# Fitting a helical minibinder to an archaeal nucleotide pyrophosphohydrolase

The target, a nucleotide pyrophosphohydrolase from Archaea (possibly one domain of it): MFEEGYWSPLSMLASIVEEIGEVSREINALEGYKIKKKGVDTNYKKNIGMELGDLIFSIICLANYYDIDLEENFELILKKYENRDMNRWTKKK

The starting design, a 75-residue minibinder: MSPGERLRELKSKMKETLEENKDSEDLDEVMEKFVDIYFDFVDEYEPSDEVKAYGGIILFSLMTIWADRFMKRNN

Computed backbone of the complex, before any changes:
């Protein structure tokens, strides 16, 4: 029973999954308008930004539960991908 | 420009946005700025799905770095 542990890791993970669904719904709506050549909602960048913010907030909460410093980890990830991106797309046959 | 050079340019623009907004208290506004840069990149260069995915990693990484710093300085 996780009632007292409502902020348990599993509850936080469930929140993350829910927010991924919200981001997916916004992206699907945007791409649907483009495919049907309908007008694009001029606020789509704001809507997607808000959903990504909610997702990131939930991820930070989970990371803080485990004392994981996401800023430090993503700084390392950016450096890793910078080197990989250079090698991956700079060489042609 | 190669896709790698395009991705480096994207990262540079987002790093500039991170610094320019380092003291902002408006999370929604900052998130929108990052998303705007990403979609401008996608619209201007029409990159392959693979390059878009790497661009997404850059986007998510810098949004998260900003958000984590924001939460740290507000507590």
């Amino acid at each position: 029973m996780f009632e007292e542990g409502y902020w348990s890791p599993l509850s936080m993970l469930a929140s993350i999954v829910e927010e991924i669904g919200e981001v997916s719904r916004e992206i699907n709506a945007l791409e649907g308008y483009k495919i049907k050549k309908k007008g694009v909602d001029t606020n789509y960048k704001k809507n997607i930004g808000m959903e990504l913010g909610d997702l990131i907030f939930s991820i930070i909460c989970l990371a803080n539960y485990y004392d994981i410093d996401l800023e430090e980890n993503f700084e390392l990830i950016l450096k890793k991908y910078e080197n990989r991106d250079m090698n991956r797309w700079t060489k042609k046959k | 420009m190669s896709p790698g050079e395009r991705l480096r340019e994207l990262k540079s623009k987002m790093k500039e946005t991170l610094e320019e907004n380092k003291d902002s208290e408006d999370l929604d506004e900052v998130m929108e700025k990052f998303v705007d840069i990403y979609f401008d990149f996608v619209d201007e260069y029409e990159p392959s799905d693979e390059v878009k995915a790497y661009g997404g990693i850059i986007l998510f990484s810098l949004m998260t770095i900003w958000a984590d710093r924001f939460m740290k300085r507000n507590n």

The site is almost entirely helical. The binder's helix 2 lies against target L30 and the stretch from Y44 to G53. Helix 3 follows a hydrophobic strip that includes target I56, F74 and L78, with acidic D69, E71 and E75 toward one end and R88 and W89 at the other. Helix 1 also reaches target W89.

Every structure and outcome here comes from a prediction model, and nothing has been measured. Each mutant is made from the working design, the best one up to that point, and compared with it. Replacements always refer to binder residues.

## Helix 3 along the target

Y54V replaces a tyrosine that rests against target Y81, D85 and W89. Predicted binding is essentially unaffected, and the starting sequence remains the working design. Valine reaches the same three residues, which suggests that the aromatic ring adds little here.

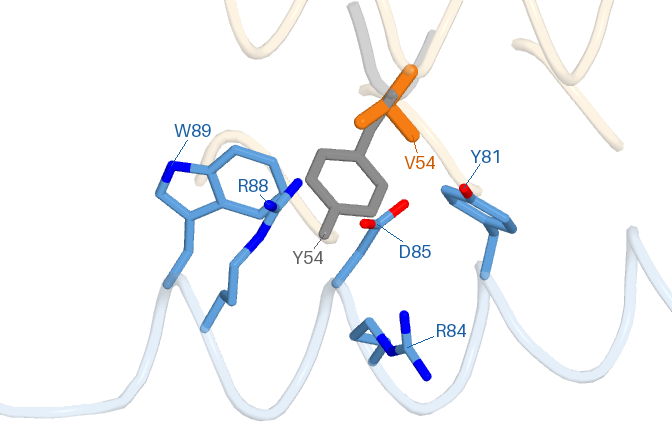
Y54V near target Y81, D85 and W89, with the old side chain in gray, the new one in orange and target residues in blue. In every panel, a dashed line is a polar contact in that particular model; only those that persist from model to model count as bonds in the text.

T64E+R69H changes a threonine nestled among target I56, L70 and F74, and an arginine that forms salt bridges with target E71 and E75. The computed binding verdict: greatly worsened. The model cannot place this mutant reliably. Burying a carboxylate among hydrophobic side chains is usually costly, and the shorter, mostly neutral histidine is a poor stand-in for arginine, so either could be responsible.

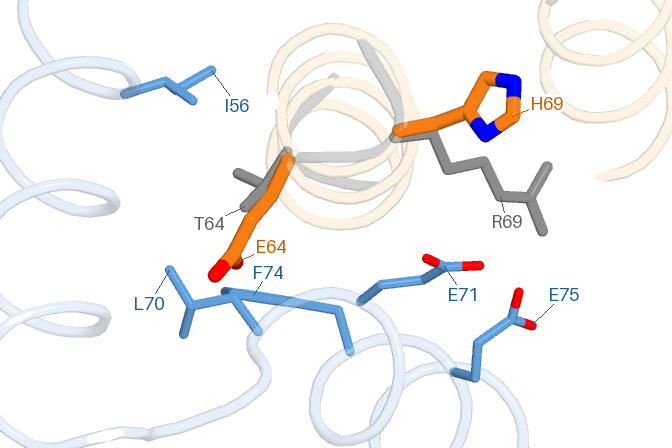
T64E+R69H laid onto the earlier design's pose, with target I56, L70, E71, F74 and E75.

## Helix 2 around target K45

F39Q+D40Q alters neighbors with different jobs: F39 sits against target L30, Y44 and I48, while D40 pairs with target K45. Carrying both glutamines, the binder is predicted to bind far more weakly than the working design. No dependable arrangement emerges. The pair gives up a hydrophobic ring and a charge at once, and their effects cannot be separated.

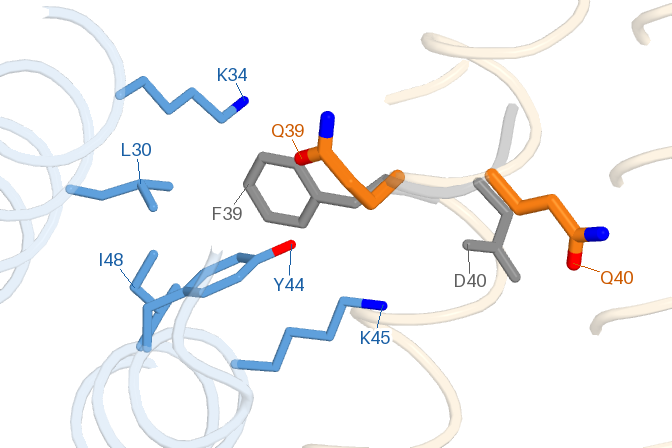
F39Q+D40Q with target L30, Y44, K45 and I48.

V35Y+D40W replaces that same salt-bridging aspartate, along with a valine touching target K45 and I48. For this variant, we'd expect much weaker binding. Its position on the target is uncertain. Two large rings may crowd the area, and the lost charge may matter too.

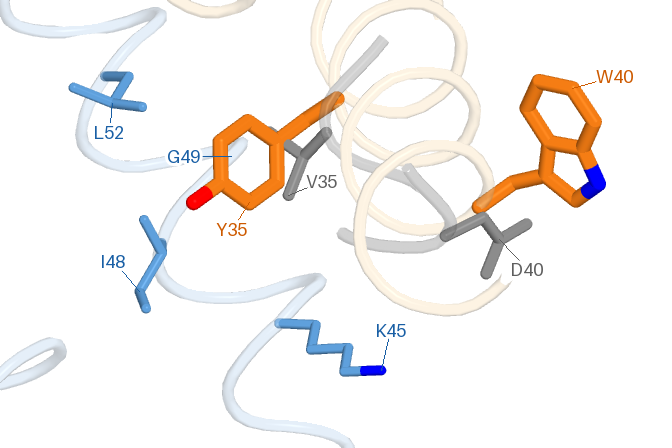
V35Y+D40W with target K45, I48, G49 and L52.

F39N changes only the phenylalanine that meets target L30, Y44 and I48. Predicted binding suffers badly, and the model again finds no convincing fit. This time the loss belongs to one position. A small polar amide probably cannot cover the hydrophobic patch, which could also account for the earlier result with glutamine.

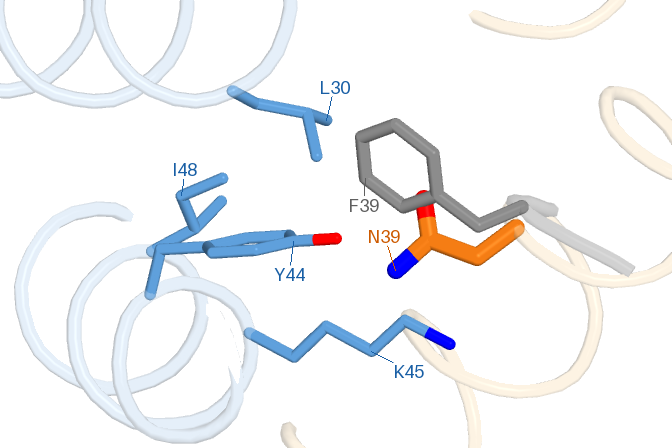
F39N with target L30, Y44, K45 and I48.

## Helix 1 and the edges of the site

L7R+M63L replaces a leucine against target W89 and a methionine against target L52 and I56. The modelled verdict on binding: much worse. There is no trustworthy complex to inspect. Arginine brings charge to a nonpolar contact, while branched leucine may not fit where flexible methionine does, but neither is tested alone.

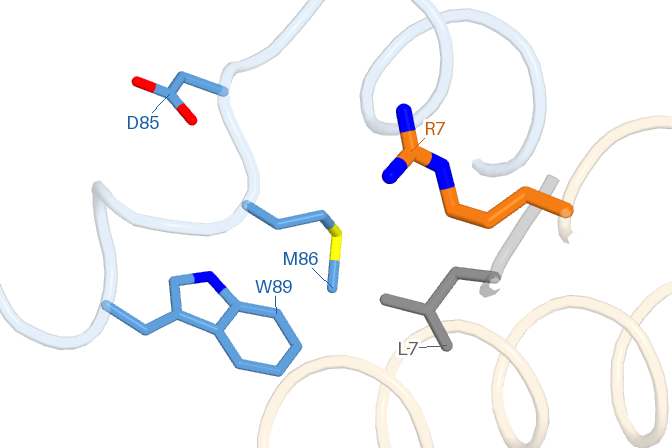
L7R, from L7R+M63L, with target D85, M86 and W89.

R8Y+K72E changes an arginine that just grazes target M86 and a lysine that bridges target D69 and E71. With these replacements, the binder is impaired in predicted binding, and its placement is unresolved. Putting a glutamate beside two target acids is a plausible cause, though the tyrosine may contribute.

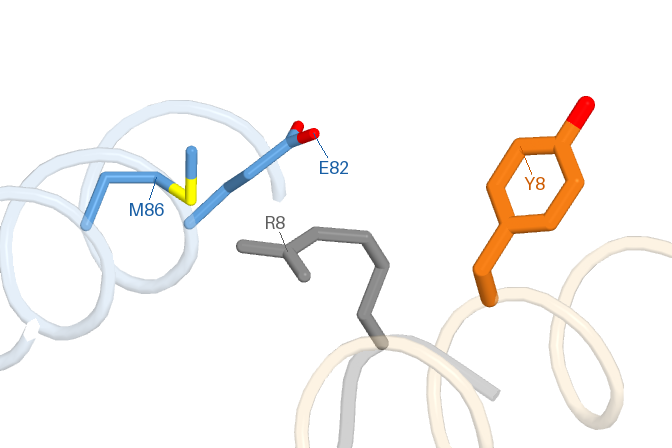
R8Y, from R8Y+K72E, with target E82 and M86.

F39L+E50K revisits the ring beside target L30, Y44 and I48, and changes a glutamate that pairs with target R88 and touches W89. We'd expect this mutant to bind more weakly than the working design. The model does not settle on a complex. Lysine could repel target R88, and leucine may underfill the patch, so whether leucine alone would do remains open.

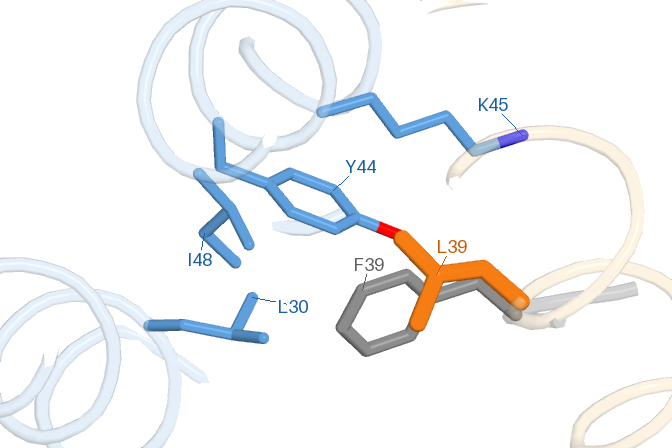
F39L, from F39L+E50K, with target L30, Y44, K45 and I48.

## The surface around target G53 and I56

T64V+M71V replaces the threonine among target I56, L70 and F74, and a methionine lying on target F57 and I60. Predicted binding improves, and this mutant becomes the working design. Both valines keep their predecessors' partners, and binder D68 gains a hydrogen bond to the backbone of target L70.

Valine is shaped like threonine, with a methyl in place of the hydroxyl, so it plausibly suits this greasy pocket better. That would fit the earlier result with glutamate at 64, although the gain here belongs to the pair.

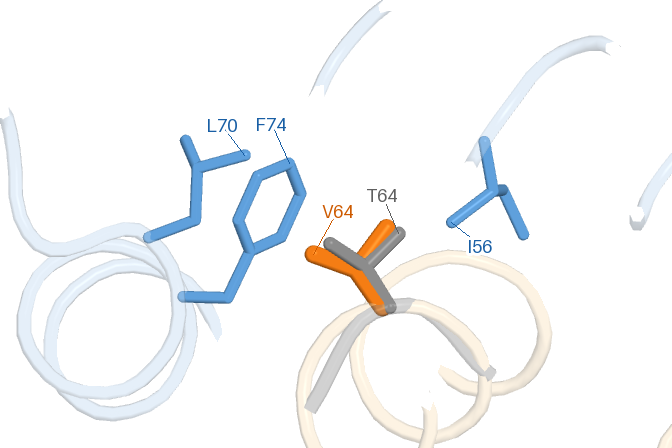
T64V, from T64V+M71V, with target I56, L70 and F74.

V35I+A67T enlarges a valine touching target K45 and an alanine at the fringe of target I56 and I60. The computed binding verdict: worsened. I35 still meets target K45, T67 sits more firmly on both target isoleucines, and binder L27 moves against target G53. However, binder D68 loses its hydrogen bond to target L70. The added bulk may shift the helices, trading that bond for packing that does not compensate.

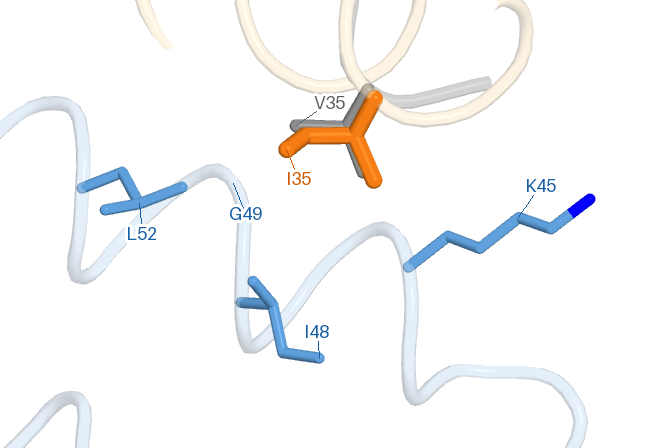
V35I, from V35I+A67T, with target K45, I48, G49 and L52.

L27F+D28Y changes a leucine that only brushes target G53 and an aspartate against target M50. Carrying the two rings, the binder is improved in predicted binding, and it takes over as the working design. F27 lies on target G53, where the absence of a side chain leaves room for a ring. Y28 keeps the contact with target M50 and also reaches target D54, forming a hydrogen bond with it. Both may help, as may removing a negative charge near that target aspartate.

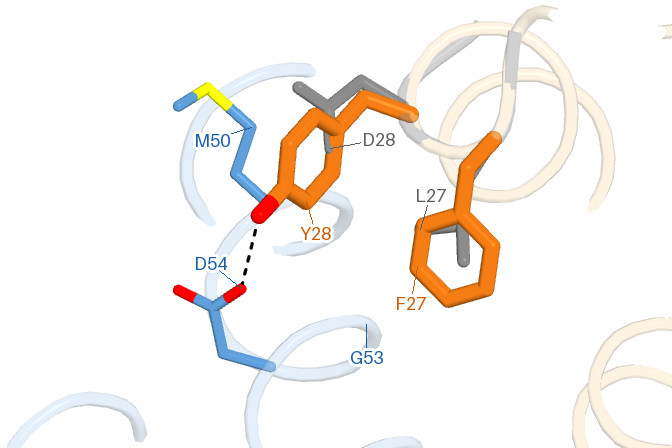
L27F+D28Y with target M50, G53 and D54.

Y28N replaces the new tyrosine, which spans target M50 and D54. For this variant, we'd expect weaker binding than the working design's. Asparagine still touches target M50 but loses both the contact and the hydrogen bond with target D54. Since it is also neutral, tyrosine seems to offer more than the removal of a charge: its size and reach probably count.

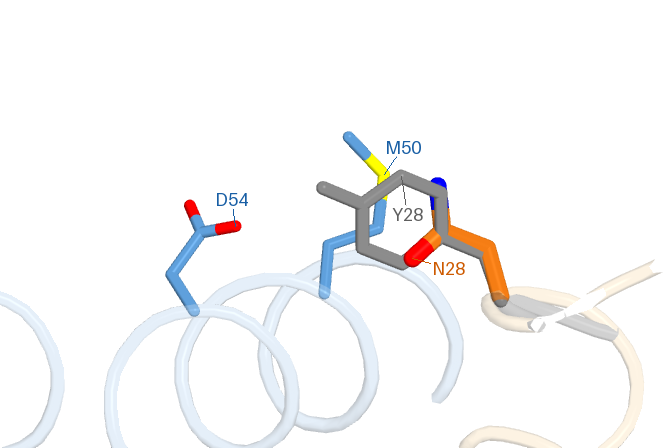
Y28N with target M50 and D54.

## Helix 3 from the acidic patch to target W89

E50Q+K72N neutralizes the glutamate paired with target R88 and the lysine paired with target D69 and E71. Modelled binding suffers heavily. Q50 still touches target W89, and N72 hydrogen-bonds to target N64, but the salt bridges at both positions are gone. Binder R69 also loses its bridge to target E75, which pairs with binder K15 instead. The charges at the ends of helix 3 appear to matter, though their separate shares are unknown.

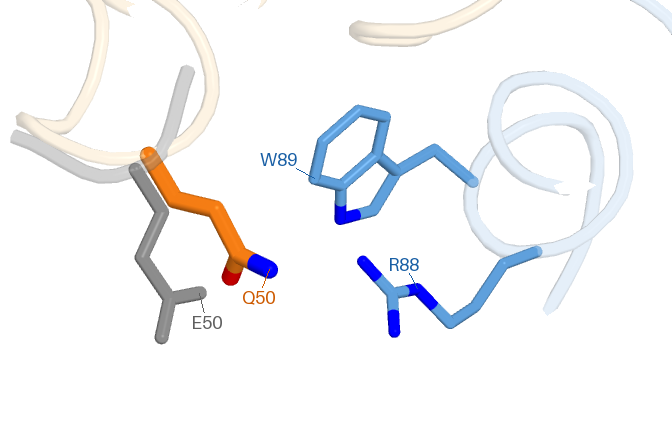
E50Q, from E50Q+K72N, with target R88 and W89.

M31A+F60W shrinks a methionine covering target G49 and G53 and enlarges a phenylalanine against target I56 and F74. The predicted verdict on binding: far worse. The model offers no reliable docking. Alanine may leave a gap over the two glycines, tryptophan may be too big for its space, or both.

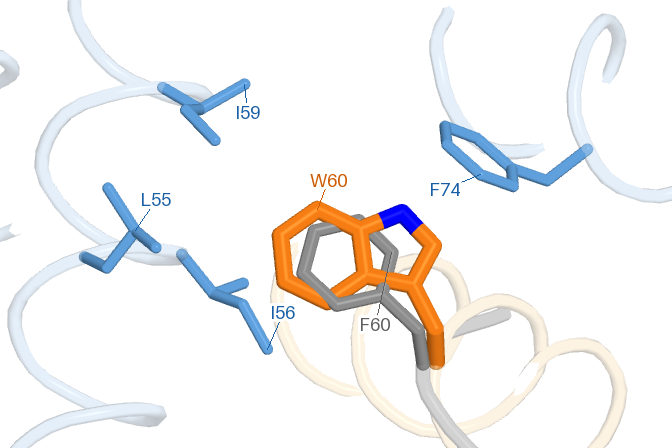
F60W, from M31A+F60W, with target L55, I56, I59 and F74.

I58Y+S61K replaces an isoleucine in marginal contact with target L78 and a serine tucked against target F74 and L78. With this pair, the binder is severely impaired in computed binding, and its orientation is in doubt. A long, charged lysine seems ill suited to the serine's hydrophobic surroundings, though the bulky tyrosine could also interfere.

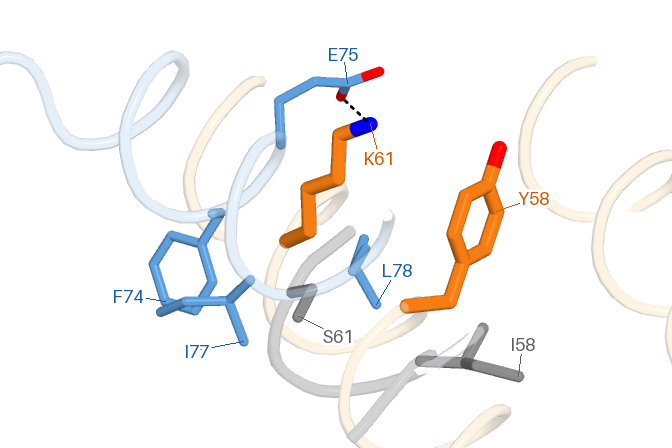
I58Y+S61K with target F74, E75, I77 and L78.

F60I changes just the phenylalanine beside target I56 and F74. We'd expect binding on par with the working design's, and the replacement is not carried forward. Isoleucine makes only light contact with target L52 and F74, while binder L7 gains a contact with target M86. The ring appears dispensable, although the contacts do not clearly explain why losing its packing costs so little.

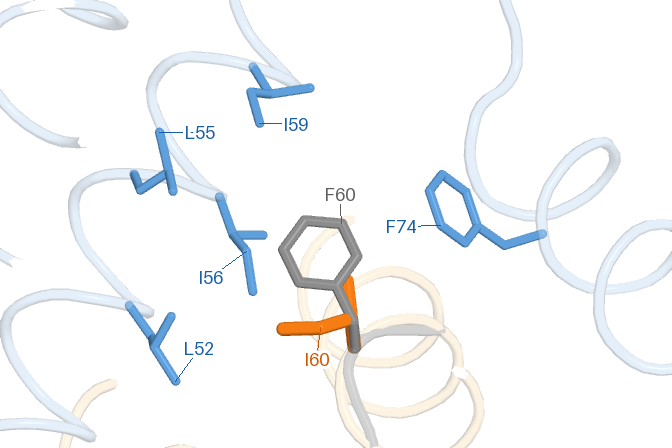
F60I with target L52, L55, I56, I59 and F74.

Y54D replaces the tyrosine against target Y81, D85 and W89, which in the working design also hydrogen-bonds to target R88. Predicted binding improves, and the replacement is kept. The aspartate forms a salt bridge with target R88 and a hydrogen bond to target W89. These apparently outweigh the lost packing and the nearby negative charge of target D85. Valine had already suggested that the ring was optional, and aspartate seems to make better use of the polar groups around it.

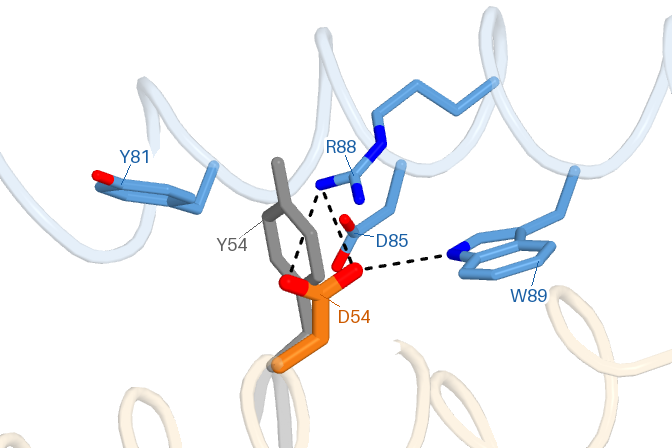
Y54D with target Y81, D85, R88 and W89.

## What this target wants

The best design overall carries L27F+D28Y+Y54D+T64V+M71V: MSPGERLRELKSKMKETLEENKDSEDFYEVMEKFVDIYFDFVDEYEPSDEVKADGGIILFSLMVIWADRFVKRNN

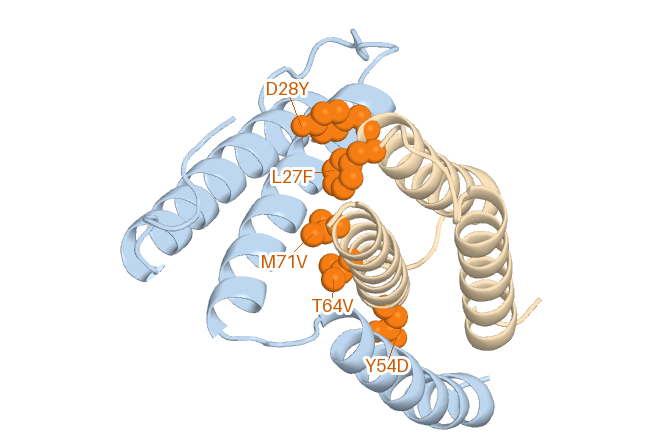
The final complex, with the target in pale blue, the binder in pale orange and the side chains that differ from the start as orange spheres.

This design is predicted to bind far better than the starting one, and its interface is modelled with confidence.

The predictions favor hydrophobic coverage along the site. On helix 2, that means phenylalanine at binder position 39 for the patch at target L30, Y44 and I48, with F27 and M31 over the target's glycines. Position 28 prefers tyrosine, which can reach target D54. On helix 3, valines at 64 and 71 are favored as a pair, while 60 accepts either phenylalanine or isoleucine.

At the ends of helix 3, the predictions favor complementary charge: acids at binder positions 50 and 54 for target R88, and bases at 69 and 72 for target D69, E71 and E75. Binder D36 and D40 similarly pair with target K45.

The clearest things to avoid are a small polar residue at binder position 39 and shortening Y28 to asparagine. Paired replacements also caution against charges at 7, 61 or 64, extra bulk at 35, 60 or 67, alanine at 31, and removing or reversing the charges that form salt bridges. In those cases, the predicted cost cannot be assigned to a single residue.